Target, 50S ribosomal protein L16 from the Parcubacteria group: MAFGSFGLKAEEALWVKSKQLEAARKAMTNYIQRGGKIWIRIFPDKPVTQKPPEVTMGAGKGDVAGYVFPVLPGRIIFEMDGVTKEVAKEALKRAAAKLPIRTKFVSR

Starting nanobody, numbered sequentially along its chain: QVQLQESGGGLVQAGGSLRLSCAASGNTISNFILGWYRQAPGKEREFVAGIFDDGTSYADSVKGRFTISRDNAKNTVYLQMNSLKPEDTAVYYCAAFPPYRRFAYWGQGTQVTVSS

Backbone model:
């Protein structure tokens, strides 16, 4: 961890989508509101395309379906400070519920 | 569609070394997250090492002993295993994670057995 006293660490390899990350961020901020500081340690900046269903009905080909970030086990996804450990653990647990990978709460 | 084939497993004495290879066919894997996993009998499959671009990650139990690498021209990922211990005995699997998918391609596995 580089910034906060608390963090959420990935325990699986997977590509994390920007929409998943935003959902996780919102879950944390809703829980802590203005009570602390959050750092986001991954930045989904790689575009991906999602092909239409196999039966193509004239839909556009190669449209950008979203953005992703490659997460390896051990990557810190979020850091948090300015709250108690108990508040951070619950907030990060709520963020973890929005992510498609196993994670671990870590503290300094 | 990607097919992965591991090779390089075998029997080795404790303290020895092995190099595993995982050749991919059907598509290039240069933009995938690539990894090695292992599973001992009666245990869950566990992460060993992963690589994307130049970034690598290792399980704590293998740090300093194992090195993941890849050769994009050969569409192949490697695991160099040094200072092997009996607890490293497992079937080793290669995995490739395509972008924007929740699944990975897996190889059939290669047995590594480390005798004391």

All structures and binding effects described here were computed, and experiments would be needed to confirm them.

## Round 1

The nanobody replacements Phe97→Gln/Arg102→Pro came out behind the starting design, the initial reference, in the prediction. In CDR3, Phe97 had packed against target Ala13 and formed a backbone hydrogen bond with target Trp15, while Arg102 had no stable partner. The variant could not be placed reliably, so lost hydrophobic packing and a proline-constrained loop were both possible causes.

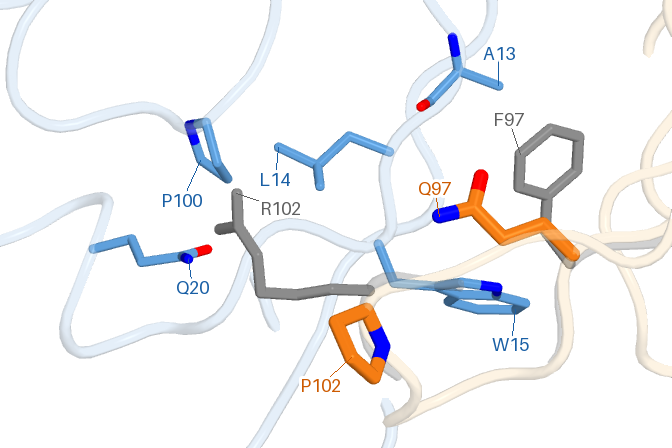
Phe97→Gln/Arg102→Pro is shown near target Ala13, Trp15 and Pro100, with old side chains gray, new ones orange and target residues blue. Here and below, any dashes link polar atoms that lie close in one sampled model; the discussion ignores those that don't recur across predictions.

## Round 2

Tyr100→His/Arg102→Ile fell behind the reference. The binder's Tyr100, in CDR3, had lain against target Lys17, Val48 and Ala65. No dependable binding geometry emerged, and the effect of the smaller ring could not be separated from the loss of arginine's charge.

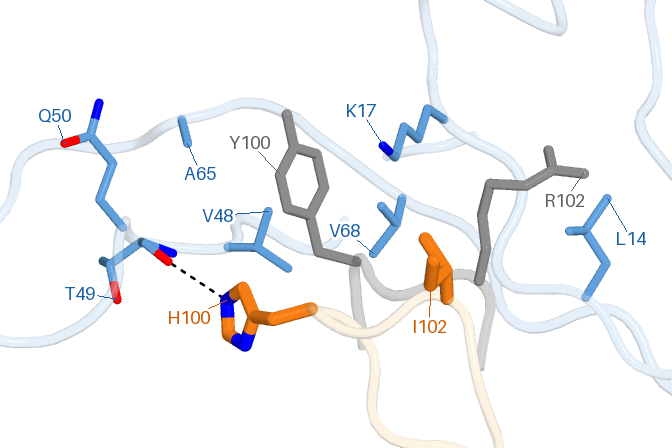
Tyr100→His/Arg102→Ile is shown with target Lys17, Val48 and Ala65.

## Round 3

Phe52→Gly/Ser57→Arg also came out behind. In CDR2, Phe52 had contacted target Trp15, Lys46 and Pro70, while Ser57 met target Leu72 and hydrogen-bonded to the backbone of target Pro73. The new contacts were uncertain, but removing the ring or crowding the serine site could have disrupted this patch.

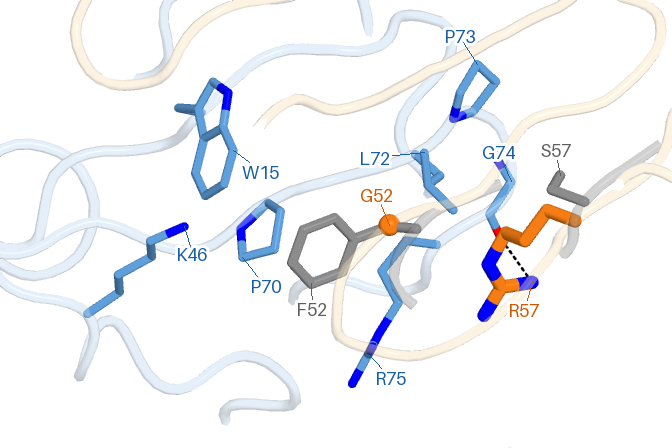
Phe52→Gly/Ser57→Arg appears beside target Trp15, Lys46, Pro70, Leu72 and Pro73.

## Round 4

Phe97→Leu/Arg101→Ala came out ahead in the prediction and became the reference. Leu97 kept the backbone hydrogen bond and packed along target Ala13, Leu14 and Trp15, suggesting that a branched aliphatic side chain fitted this strand better than a flat ring. Binder position 101 remained marginal, grazing target Trp15 instead of Leu14.

Elsewhere, the binder's Arg102 gained a hydrogen bond to the backbone of target Pro100, and its Ile33 lost contact with target Leu14. Neither replacement could be credited alone.

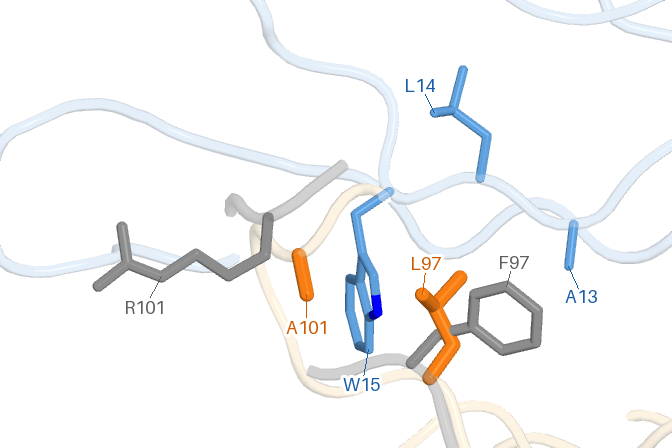
Phe97→Leu/Arg101→Ala is shown against target Ala13, Leu14 and Trp15.

## Round 5

Phe32→Trp/Gly55→Ile moved ahead, and both replacements were carried forward. Before and after, position 32 in CDR1 only brushed target Trp15, as position 55 in CDR2 did target Leu72. The binder's Ile33, however, gained packing against target Leu72, so one or both larger side chains may have helped indirectly by adjusting the loops.

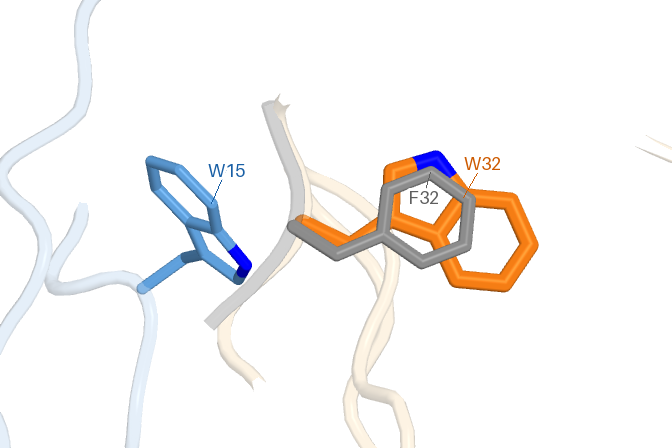
Phe32→Trp is shown beside target Trp15.

## Round 6

The prediction put Ser57→Ile/Arg102→Phe far behind the new reference. Ser57 and Arg102 had hydrogen-bonded to the target backbone at Pro73 and Pro100, respectively. Neither new side chain could form such a bond, a plausible cause, although the variant's placement was too uncertain to tell.

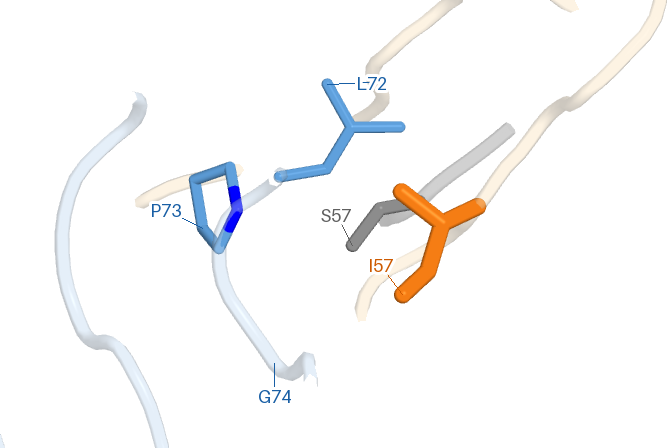
Ser57→Ile appears with target Leu72, Pro73 and Gly74.

## Round 7

Leu97→Tyr/Pro98→Tyr finished far behind. Both CDR3 positions kept their backbone hydrogen bonds to target Trp15, and Tyr98 reached target Pro52, Pro53 and Glu54, hydrogen-bonding to the last. However, packing was lost between position 97 and target Trp15, and between binder Ile33 and target Leu72. The added contacts apparently could not offset a poorer central fit or the loss of proline's rigidity.

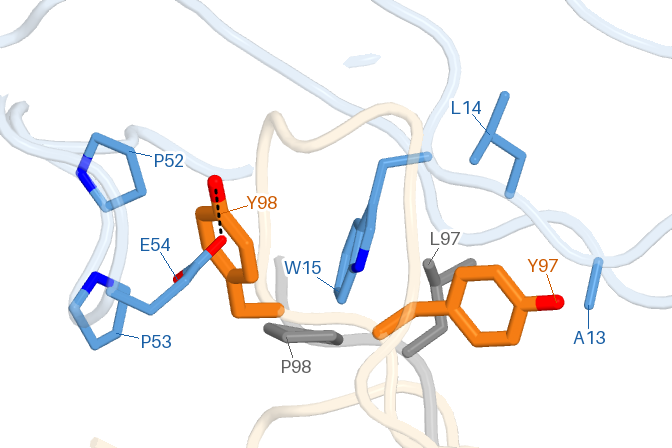
Leu97→Tyr/Pro98→Tyr is shown with target Ala13 to Trp15 and Pro52 to Glu54.

## Round 8

With Trp32→Ile/Leu97→Ala, the design dropped far behind. It had no reliable modelled orientation. Trp32 had made little contact, whereas Leu97 had spanned target Ala13 to Trp15. Alanine was probably too short to do the same, though either replacement could have contributed.

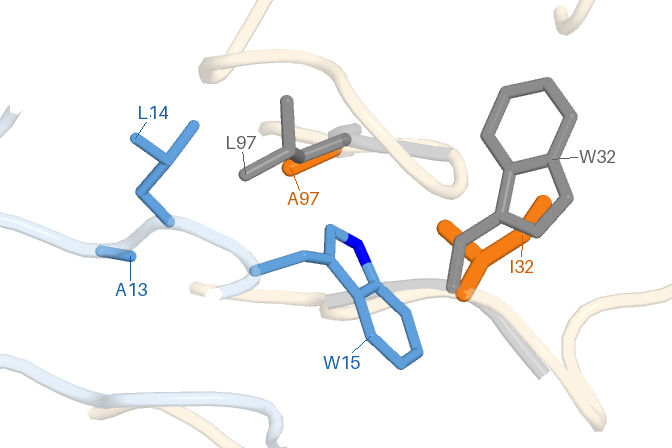
Trp32→Ile/Leu97→Ala appears near target Ala13, Leu14 and Trp15.

## Round 9

Ile33→Phe/Arg102→Val trailed the reference by a wide margin. Ile33, in CDR1, had sat among target Trp15, Pro70 and Leu72, where a ring might be too bulky. Valine probably also gave up arginine's contacts with target Pro100. Without a trustworthy model of the complex, neither explanation could be checked.

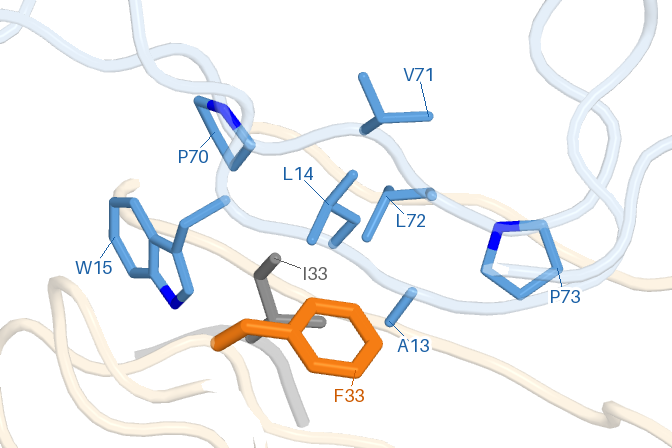
Ile33→Phe is shown among target Trp15, Pro70 and Leu72.

## Round 10

Leu97→Tyr alone came out far behind. Tyrosine retained the backbone hydrogen bond and the contact with target Ala13, but lost packing against target Leu14 and Trp15. The binder's Ile33 also exchanged target Leu72 for Leu14. This replacement was thus enough for a large setback without the Tyr98 of round 7, probably because its ring fitted the strand poorly.

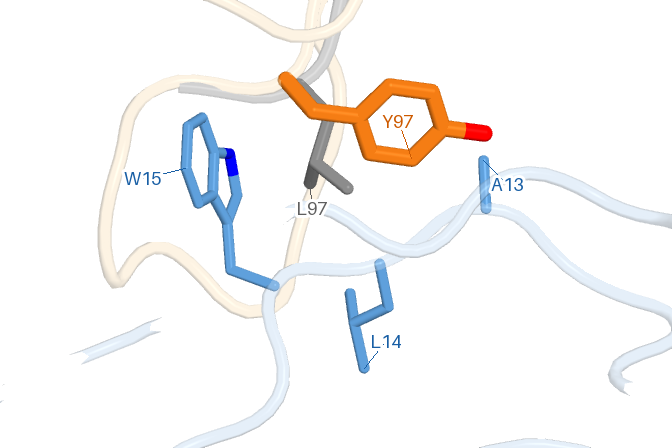
Leu97→Tyr is drawn with target Ala13, Leu14 and Trp15.

## Round 11

Asp54→Thr came out about level with the reference and was not retained. Neither residue at this CDR2 position held a steady contact with the target, suggesting that the negative charge mattered little.

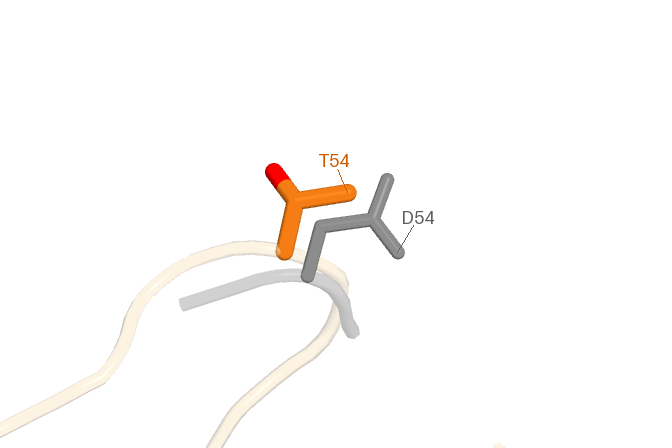
Asp54→Thr is shown with no target residue close enough to draw.

## Round 12

Leu97→Pro left the design far behind in the prediction. Proline still met target Leu14 and Trp15 and kept the backbone hydrogen bond, but no longer reached target Ala13. Binder Ile33 again traded target Leu72 for Leu14. Nonpolar character alone seemed insufficient, and leucine's reach or backbone freedom may have mattered.

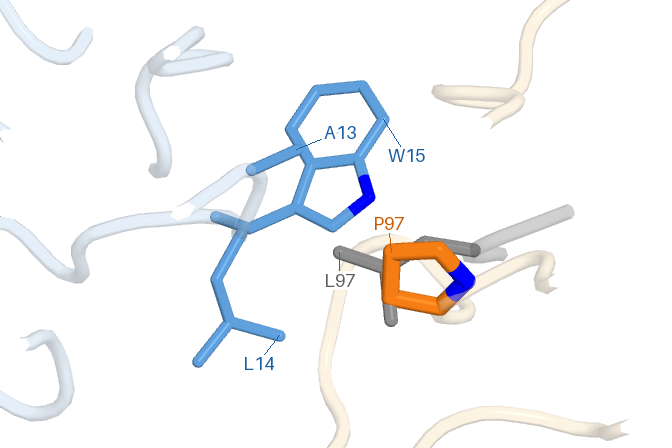
Leu97→Pro appears against target Ala13, Leu14 and Trp15.

## Round 13

Phe52→Arg came out behind. Phenylalanine had packed against target Trp15 and Pro70, whereas arginine lay against target Pro70 and Leu72, and binder Ile33 lost its own contact with that leucine. A flexible, charged side chain appeared to be a poor substitute for an aromatic ring beside the target's tryptophan.

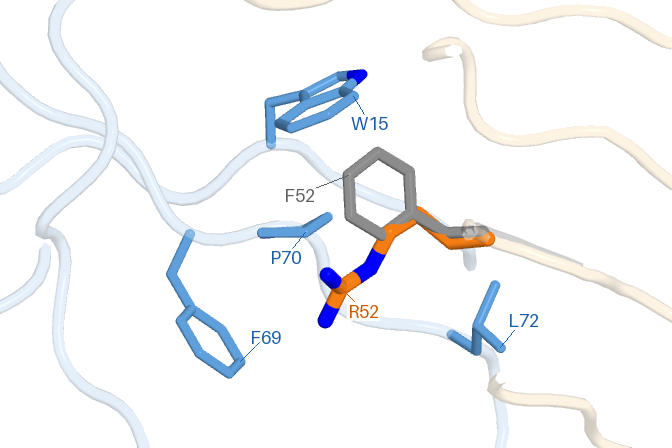
Phe52→Arg is shown with target Trp15, Phe69, Pro70 and Leu72.

## Round 14

The prediction placed Tyr100→Gly ahead, making it the reference. Tyrosine had rested against target Lys17, Val48, Gln50 and Val68, while glycine only skimmed target Trp15, Lys17, Val48 and Val68. The contacts did not explain the gain, although glycine may have relieved strain in CDR3.

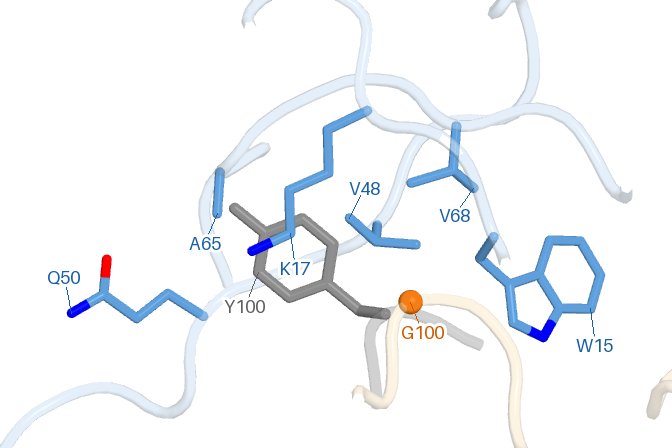
Tyr100→Gly is shown near target Trp15, Lys17, Val48, Gln50 and Val68.

## Round 15

Trp32→Leu/Ile51→Tyr fell behind that reference. Position 32 still only grazed target Trp15, and position 51 in CDR2 stayed at the fringe of target Leu72. The binder's Arg102 lost its packing against target Pro100, suggesting an indirect effect that could not be assigned to either replacement.

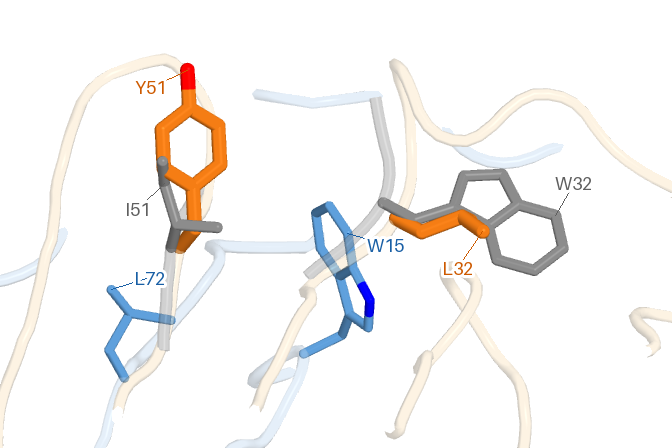
Trp32→Leu/Ile51→Tyr appears with target Trp15 and Leu72.

## Round 16

Ile33→Trp/Ile51→Val ended far behind. Ile33 had nestled against target Trp15, Pro70 and Leu72, whereas Ile51 was peripheral. The variant could not be positioned with confidence. As in round 9, crowding by an aromatic residue at position 33 was plausible, but neither round isolated it.

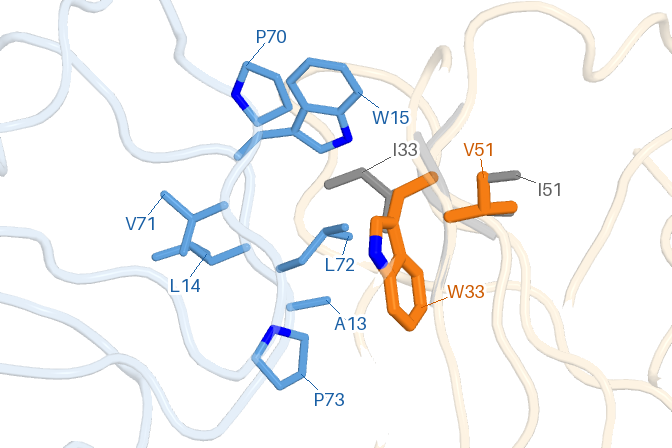
Ile33→Trp/Ile51→Val is overlaid on the earlier design's pose, near target Trp15, Pro70 and Leu72.

## Round 17

Ser57→Gly came out behind in the prediction. Glycine lost the hydrogen bond to target Pro73 and made only glancing contact with that residue and target Leu72. Binder Ile33 gained target Leu14, but Leu97 and Arg102 lost packing against target Ala13 and Pro100, respectively. The small serine side chain may therefore have helped orient the whole nanobody.

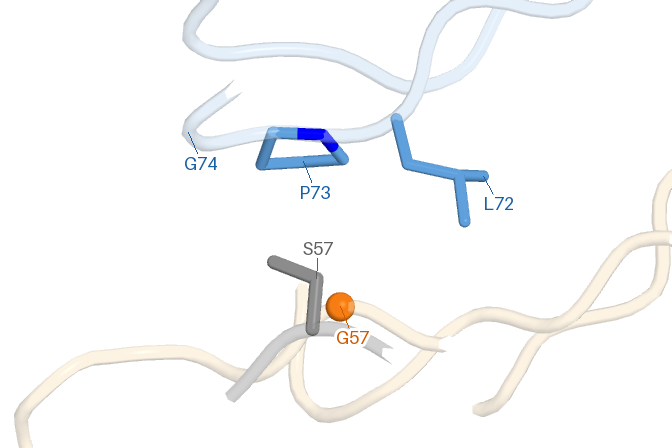
Ser57→Gly is shown beside target Leu72, Pro73 and Gly74.

## Final design and target preferences

The best design was the reference established in round 14: QVQLQESGGGLVQAGGSLRLSCAASGNTISNWILGWYRQAPGKEREFVAGIFDDITSYADSVKGRFTISRDNAKNTVYLQMNSLKPEDTAVYYCAALPPGARFAYWGQGTQVTVSS

It carried Phe32→Trp/Gly55→Ile/Phe97→Leu/Tyr100→Gly/Arg101→Ala and came out far ahead of the starting nanobody in the prediction. Its interface was modelled with moderate confidence.

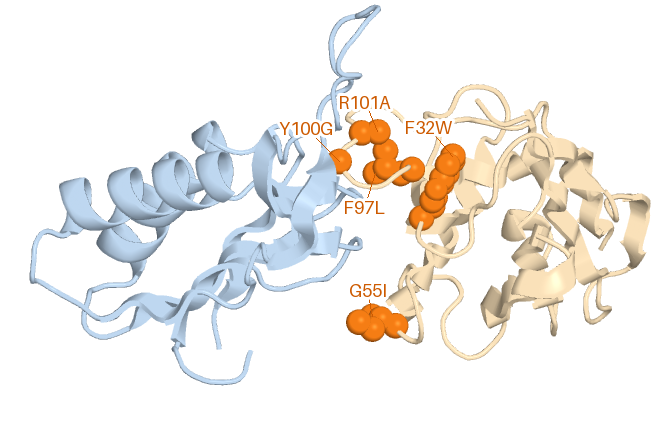
The final complex is shown with the target pale blue, the binder pale orange and the side chains that differ from the start as orange spheres.

The predictions favored a closely fitted hydrophobic surface around target Trp15, Pro70 and Leu72. On the binder, this meant leucine at 97, a compact branched residue at 33 and an aromatic ring at 52. Binder Pro99 added packing against target Trp15 and Lys46, and framework Phe47 against target Pro73, though neither was varied. Hydrogen bonds complemented this surface: the binder backbone at 97 and 98 engaged target Trp15, while the small, polar Ser57 and the long Arg102 engaged the target backbone at Pro73 and Pro100.

At the binder's margins, glycine was preferred to tyrosine at 100, and Trp32 and Ile55 were favored as a pair despite little direct contact. Single replacements argued against tyrosine or proline at 97, arginine at 52 and glycine at 57. Paired replacements argued, less directly, against aromatic residues at 33 and hydrophobic ones at 57 or 102. Overall, the predictions favored preserving the central packing and its hydrogen bonds over reaching for more target surface.